Client: The target is a DUF4304 domain-containing protein from Rhizobium.

Target sequence: MSEIAQKIDEVIKIGLIDLLRLHGFKKGGRNWHRAESDNWLIVNVQASTSNVAAGGKFTINLGVYVTAVELLAGQAAIVGKPMESQATVRERLGVLADGSDSWWTIEQSSDLNAIAADLGDKMLSLGLPWLNAHLDISRVAATLENTPSLRAVSAAFLAGDRDGAIKRLRAAADSRPSAQEHFARWAAHNGVAI

Starting minibinder: GKKKRLRIIREGQKELEKLRGTRGNSYDRVKGALRVASRTKNARIAKILLIRALRIAIDLAKAAGKSPKVLKKLLKEALQ

A model of the two together, with the target as the first chain:
Amino acid sequence: MSEIAQKIDEVIKIGLIDLLRLHGFKKGGRNWHRAESDNWLIVNVQASTSNVAAGGKFTINLGVYVTAVELLAGQAAIVGKPMESQATVRERLGVLADGSDSWWTIEQSSDLNAIAADLGDKMLSLGLPWLNAHLDISRVAATLENTPSLRAVSAAFLAGDRDGAIKRLRAAADSRPSAQEHFARWAAHNGVAI
Amino acid sequence: GKKKRLRIIREGQKELEKLRGTRGNSYDRVKGALRVASRTKNARIAKILLIRALRIAIDLAKAAGKSPKVLKKLLKEALQ
Repeated sequence: MSEIAQKIDEVIKIGLIDLLRLHGFKKGGRNWHRAESDNWLIVNVQASTSNVAAGGKFTINLGVYVTAVELLAGQAAIVGKPMESQATVRERLGVLADGSDSWWTIEQSSDLNAIAADLGDKMLSLGLPWLNAHLDISRVAATLENTPSLRAVSAAFLAGDRDGAIKRLRAAADSRPSAQEHFARWAAHNGVAI
Repeated sequence: GKKKRLRIIREGQKELEKLRGTRGNSYDRVKGALRVASRTKNARIAKILLIRALRIAIDLAKAAGKSPKVLKKLLKEALQ
């Protein structure tokens, strides 16, 4: 393991391990999961593939897997914990903090305690609230509003916004004319006329 | 209520067993959806999942050349 990779692991240990455990997460490698009924909150550490001995960087990926939305969108029920890439909604902690895809930079001379404190503070004040907010299906529907997908349709429908779901379904179908039968089948299975 | 929905789910699971081996992702998806509907505490979400699962199961039965009659009865009950 490189010296930079060890420094990243140290920052993660100081900044996140106890914080996430206290908030009900269980760690597996560079992933944390918390089950909430049939849903999952996911935290993932992603290190840059460009890390070298002189320096490197990492980011934190956040995900919420919403089982009802995924099932209604046509996915099979998962067995075990979902990967972060399977999450219904995803966001990076740096984007929540800075409005752009910022990463934590680690160098040989970095103050690891200061970086870990910043990481922990942002996880506590921004990351955990974002994760918990997306246990609400109406919030999931809002986050997905500009994404033409069956997830976005399904979230609106489950939130009780039938008209919004129909609008999203039409928009998704218009954006992918070759997949019209796919969207018509969703409509038929949910008793929706389009 | 909840008791009626759980009965419909159990009967739907029994009908789905008769479709085992009639291939594709649809069988597993209906099986998983019925299981999740039975565990879900939110009645509105459970009903939505159940109705959709029954409609897919009806399609599966038709594609397998088998009678969807019992599944259609269950769907009618779930919609009430």

Consultant: All structures and binding changes here are computed predictions, with nothing measured at the bench.

Client: The first step is Val36Arg/Arg55Tyr/Ile56Leu/Asp59Asn. In the binder, Val36 on helix 2 rests against target Thr67 and Leu71, while the other three, on helix 3, meet target His189.

Consultant: This is predicted to diminish binding sharply, leaving no reliable placement for the binder. Adding charge beside a leucine or disturbing the hydrogen bonds to His189 could be responsible, but the mutations cannot be separated. The starting design remains the parent, the design each step builds on and is compared with.

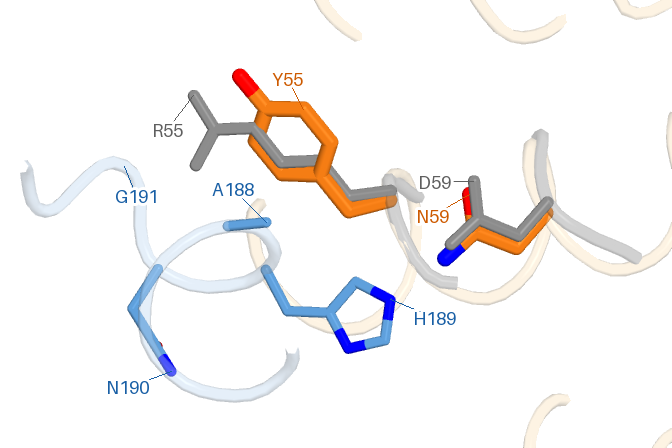
Arg55Tyr and Asp59Asn overlaid on the parent's pose near target His189, with old side chains gray, new ones orange and target residues blue. These views use one predicted model apiece and draw its polar contacts as dashes; a bond that most other predictions lack is treated as absent in the text.

Client: What about Ile56Tyr alone, replacing that contact with target His189?

Consultant: Predicted affinity decreases. Tyrosine still lies against His189, but binder Arg52 loses its hydrogen bond to the backbone of target Leu71. The bulky ring may shift how the helix sits.

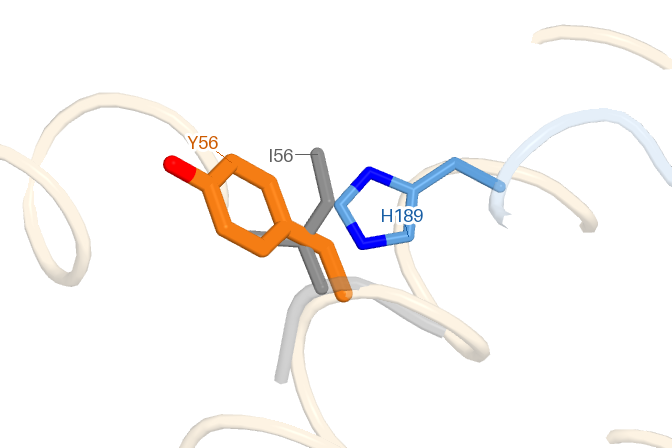
Ile56Tyr beside target His189.

Client: Binder Arg39, on helix 2, forms a salt bridge with target Asp38. How does Arg39Tyr fare?

Consultant: It is predicted to be tolerated, though the parent stays. Tyrosine only grazes Asp38, so the salt bridge seems dispensable.

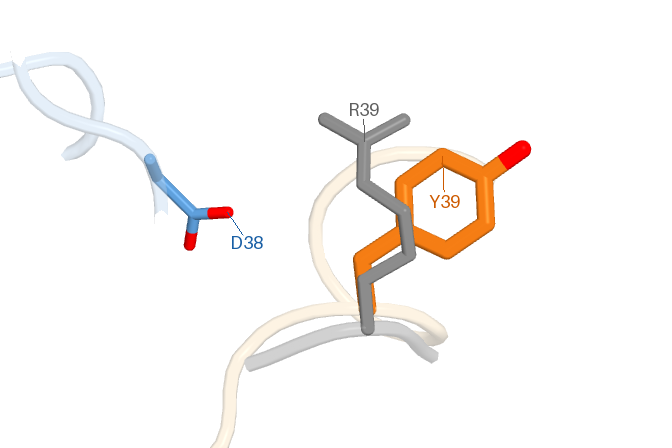
Arg39Tyr with target Asp38.

Client: Next is Arg29Tyr/Arg35Met/Thr40Asn/Arg44Ile. On the target, Arg29 engages the Gly74–Ala76 loop, Arg35 brushes Ala77, and Thr40 and Arg44 hydrogen-bond to Asp38 and the Leu158 backbone, respectively.

Consultant: Predicted affinity hardly moves, and the set is not kept. Tyr29 covers the same loop and hydrogen-bonds to the target's Leu71 backbone, while the other three make little or no contact. Gains and losses may cancel.

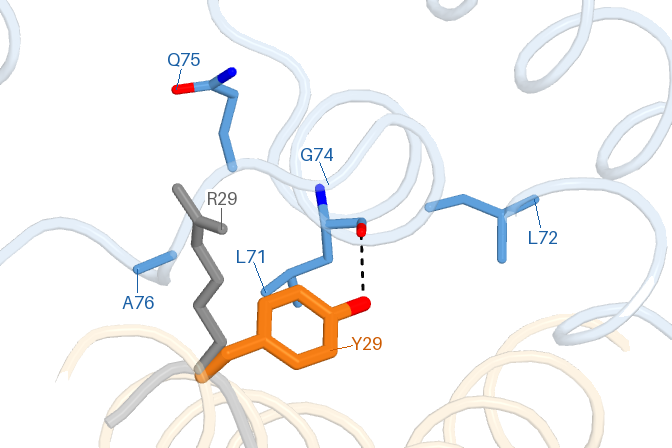
Arg29Tyr against target Leu71, Leu72 and Gly74–Ala76.

Client: And Leu49Gln? This leucine on binder helix 3 sits against target Ala68 and Leu71.

Consultant: That is predicted to be severely damaging, and no dependable bound arrangement emerges. A polar amide probably pays to shed water against this nonpolar patch without finding a partner.

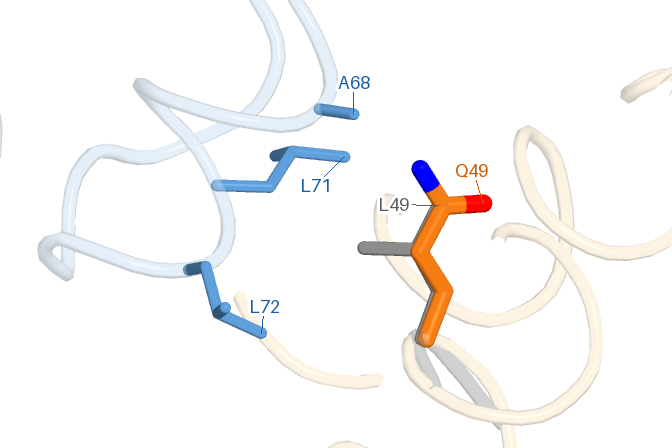
Leu49Gln overlaid on the parent's pose by target Ala68, Leu71 and Leu72.

Client: Its neighbor Ile48 nestles among target Leu72, Phe157 and Leu158. What does Ile48Trp do?

Consultant: Predicted affinity decreases steeply. Tryptophan retains only Phe157, and binder Ile45 also loses target Leu158. The indole is probably too large for the space, however hydrophobic it is.

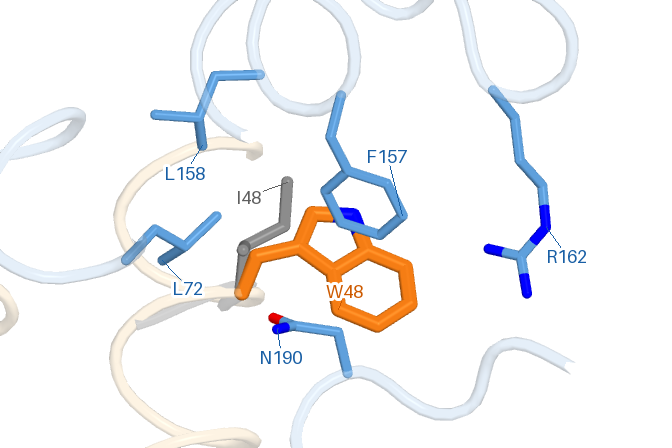
Ile48Trp near target Leu72, Phe157 and Leu158.

Client: Arg29Ser replaces a helix 2 residue that hydrogen-bonds to the target's Gly74 backbone and leans on Gln75 and Ala76.

Consultant: It is predicted to leave binding much as it is, and the parent stands. Serine hydrogen-bonds to the Gln75 backbone, suggesting that this loop accepts a short donor too. Binder Val36 and Leu49 lose packing, while Arg44 and Arg52 gain contacts that may compensate.

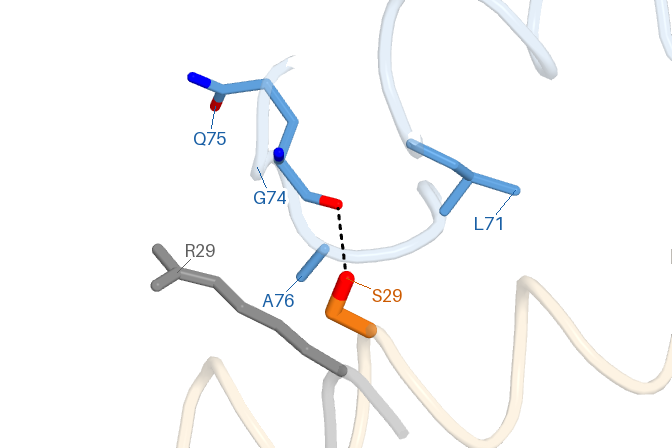
Arg29Ser beside target Leu71 and Gly74–Ala76.

Client: How about Ala33Met? The alanine, on helix 2, scarcely reaches target Leu71.

Consultant: It is predicted to boost binding and becomes the parent. Methionine settles onto Leu71, its flexible, nonpolar chain probably filling a gap, while binder Val36 and Leu49 give up that contact. Binder Asn25 now meets target Ala76, Arg29 moves its hydrogen bond to the Leu71 backbone, and Arg35 forms a salt bridge with target Asp38.

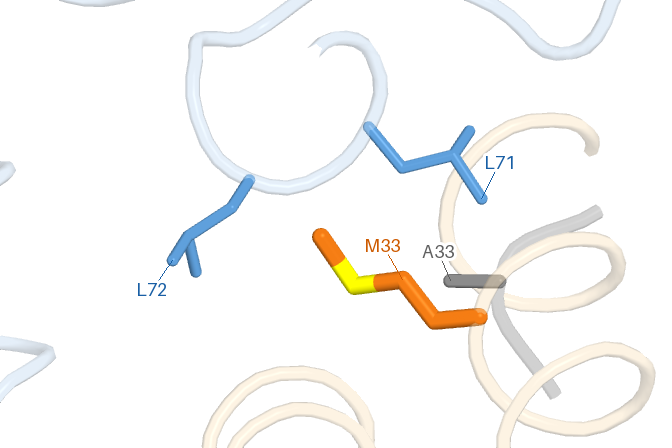
Ala33Met with target Leu71 and Leu72.

Client: Then comes Asn25His/Lys47Arg/Ile51Leu/Lys73Ala. Asn25, on helix 2, touches target Ala76; the others have no consistent target contact.

Consultant: The set is predicted to be advantageous, and all four carry forward. His25 hydrogen-bonds to the target's Gly74 backbone and lies along Gln75 and Ala76, while the others stay off the interface. Binder Val36 regains target Leu71, and Ile45 reaches target Ile137. Histidine is a plausible contributor, but its effect is not isolated.

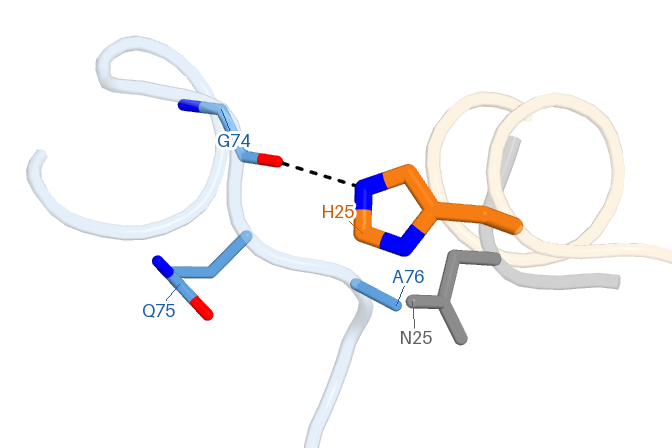
Asn25His beside target Gly74, Gln75 and Ala76.

Client: In this parent, binder Leu49 rests on target Ala68. What happens with Leu49Glu?

Consultant: Predicted affinity decreases drastically, with no trustworthy docked structure. As with glutamine, the likely problem is a polar group on a nonpolar surface, here with a charge to bury as well.

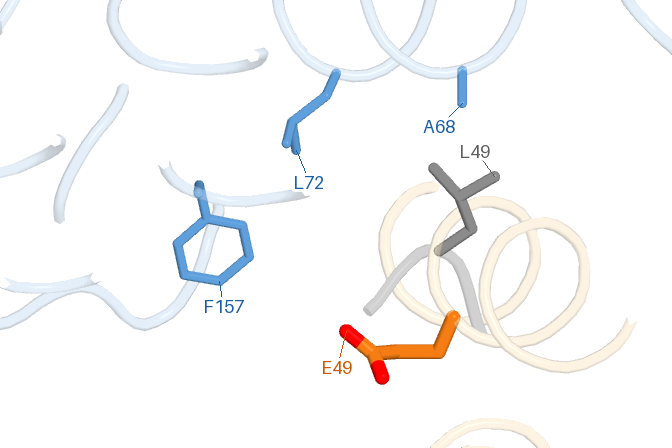
Leu49Glu near target Ala68, Leu72 and Phe157.

Client: Consider His25Ser/Arg44Asn/Ile48Phe/Arg55Gln. On the target, His25 holds Gly74–Ala76, Arg44 touches Ala159 and Gly160, Ile48 meets Leu72, Phe157 and Leu158, and Arg55 hydrogen-bonds to the His189 backbone.

Consultant: Together they are predicted to diminish binding greatly. Ser25 lets go of the loop and Gln55 only skims His189, although Asn44 hydrogen-bonds to the Phe157 and Leu158 backbone. Phe48 loses Leu72, as tryptophan did, but no single mutation can be blamed.

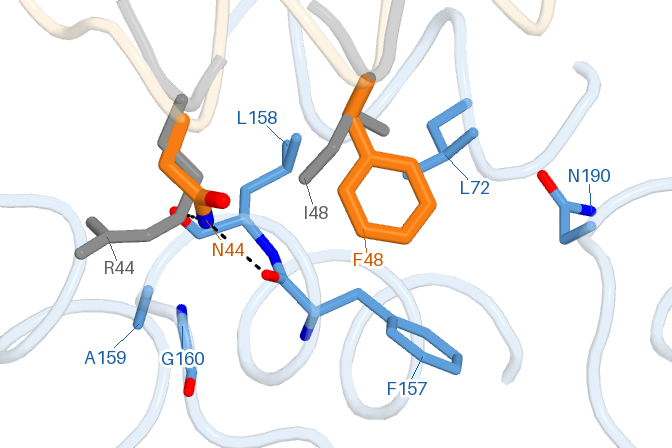
Arg44Asn and Ile48Phe by target Leu72 and Phe157–Gly160.

Client: What of Met33Gln, where the methionine lies on target Leu71?

Consultant: It is predicted to be damaging. Glutamine hardly meets Leu71, and binder His25 loses the target loop, despite some new contacts elsewhere. Glutamine is similar in length to methionine, so this position seems to need nonpolar character as well as reach.

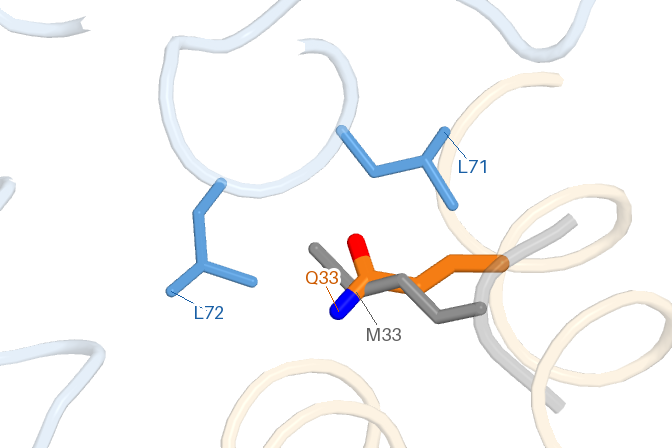
Met33Gln with target Leu71 and Leu72.

Client: Binder Ile56 has no persistent target contact in this parent. And Ile56Val?

Consultant: Predicted affinity is essentially level, so isoleucine stays. Valine just brushes target His189, suggesting that the missing methyl group matters little.

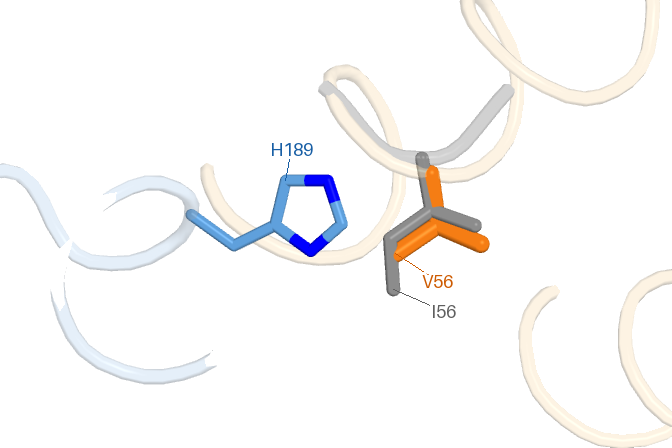
Ile56Val near target His189.

Client: Leu79Ile changes a helix 4 residue that also lacks regular target contact.

Consultant: It is predicted to be tolerated, without replacing the parent. Isoleucine likewise stays clear of the target, as suits a conservative swap away from the interface.

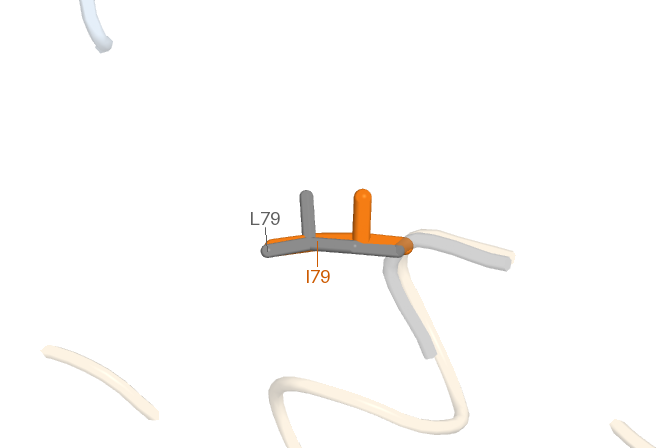
Leu79Ile, with no target residue near enough to draw.

Client: Arg44, on helix 3, lies against target Ala159 and Gly160. How does Arg44Lys compare?

Consultant: Predicted affinity decreases. Lysine keeps the charge but touches only Gly160. The contacts don't fully explain this, since Ile44 lost steady contact altogether in an earlier combination with little predicted effect.

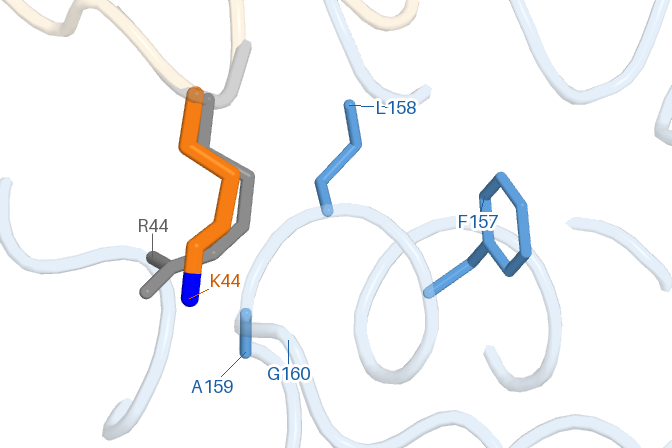
Arg44Lys beside target Phe157–Gly160.

Client: What about Arg52Ala? This helix 3 arginine now presses against target Leu72 and His189.

Consultant: The mutation is predicted to boost binding and joins the parent. Alanine only grazes Leu72, His189 and Asn190, but binder Met33 now reaches Leu72, and Arg44 hydrogen-bonds to the target backbone at Leu158 and Ala159. Removing a long, charged side chain may let the surrounding surfaces fit better.

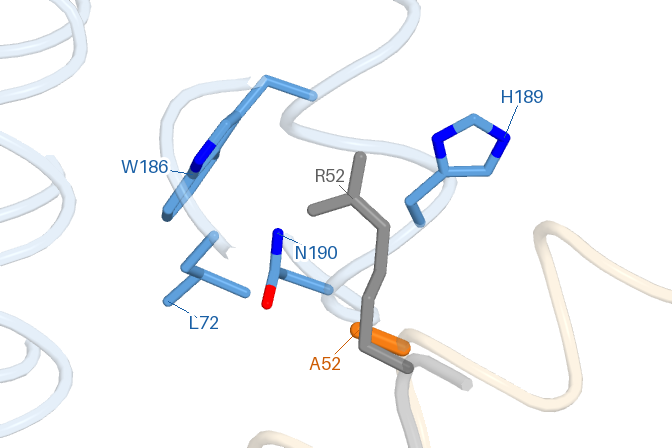
Arg52Ala near target Leu72, Trp186, His189 and Asn190.

Client: Binder Ile45, on helix 3, sits on target Leu158. What does Ile45Met bring?

Consultant: Little change in predicted affinity, so it is not adopted. Methionine keeps Leu158 and adds target Ala68, while binder Arg29 and Leu49 lose some packing. Either nonpolar side chain seems to suit the site.

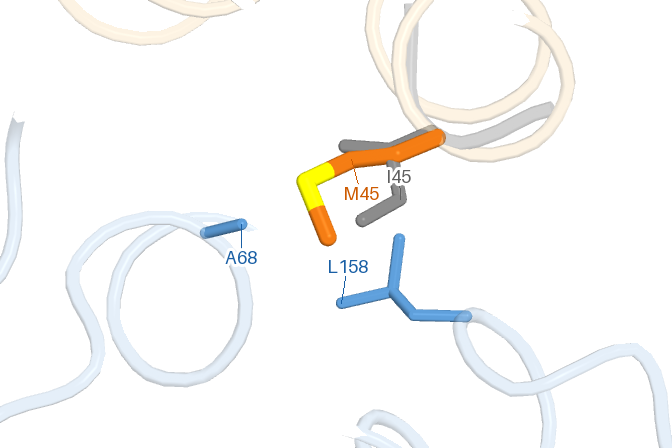
Ile45Met with target Ala68 and Leu158.

Client: Binder Ile56 is back against target His189 in this parent. How does Ile56Glu fare?

Consultant: It is predicted to be tolerated, and the parent is unchanged. Glutamate still contacts His189, while binder Arg29 takes over from His25 in hydrogen-bonding to the target's Gly74. Position 56 may be exposed enough to accept a charge, though tyrosine's bulk appears less welcome.

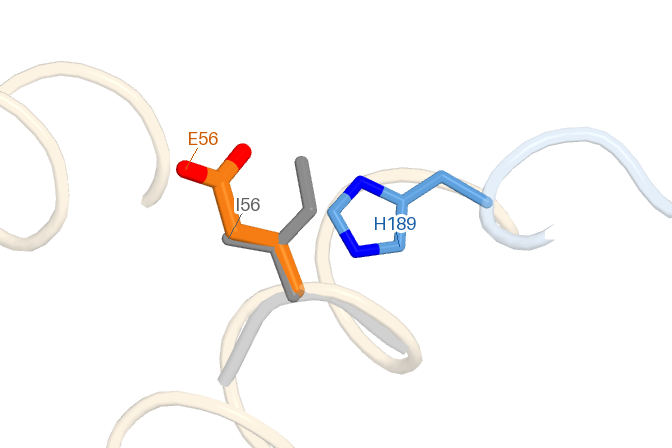
Ile56Glu beside target His189.

Client: Which design comes out best overall?

Consultant: The one carrying Asn25His/Ala33Met/Lys47Arg/Ile51Leu/Arg52Ala/Lys73Ala. It is predicted to bind far better than the starting design, with a confidently modelled interface.

Final sequence: GKKKRLRIIREGQKELEKLRGTRGHSYDRVKGMLRVASRTKNARIARILLLAALRIAIDLAKAAGKSPKVLKALLKEALQ

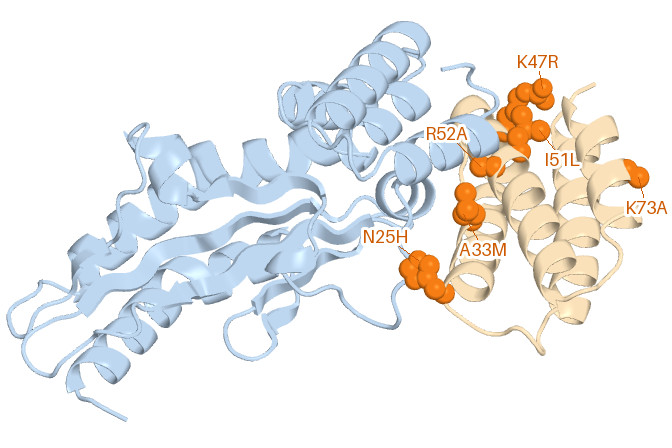
The final complex, with the target pale blue, the binder pale orange and side chains that differ from the start as orange spheres.

Client: So what does this target want from a binder?

Consultant: The predictions favor well-fitted nonpolar side chains over the target's Ala68, Leu71, Leu72, Phe157 and Leu158. On the binder, that means isoleucine at 48, leucine at 49, methionine at 33 and isoleucine or methionine at 45. At 52, small alanine is preferred to arginine.

Around that center, the favored design hydrogen-bonds to the target's backbone through His25, Arg29, Arg44 and Arg55, and to target His189 through Asp59. Position 29 seems flexible, position 56 accepts valine or glutamate, and the salt bridge from Arg39 to target Asp38 appears optional.

The predictions argue against glutamine or glutamate at 49, glutamine at 33, tryptophan and possibly phenylalanine at 48, tyrosine at 56, and lysine in place of Arg44.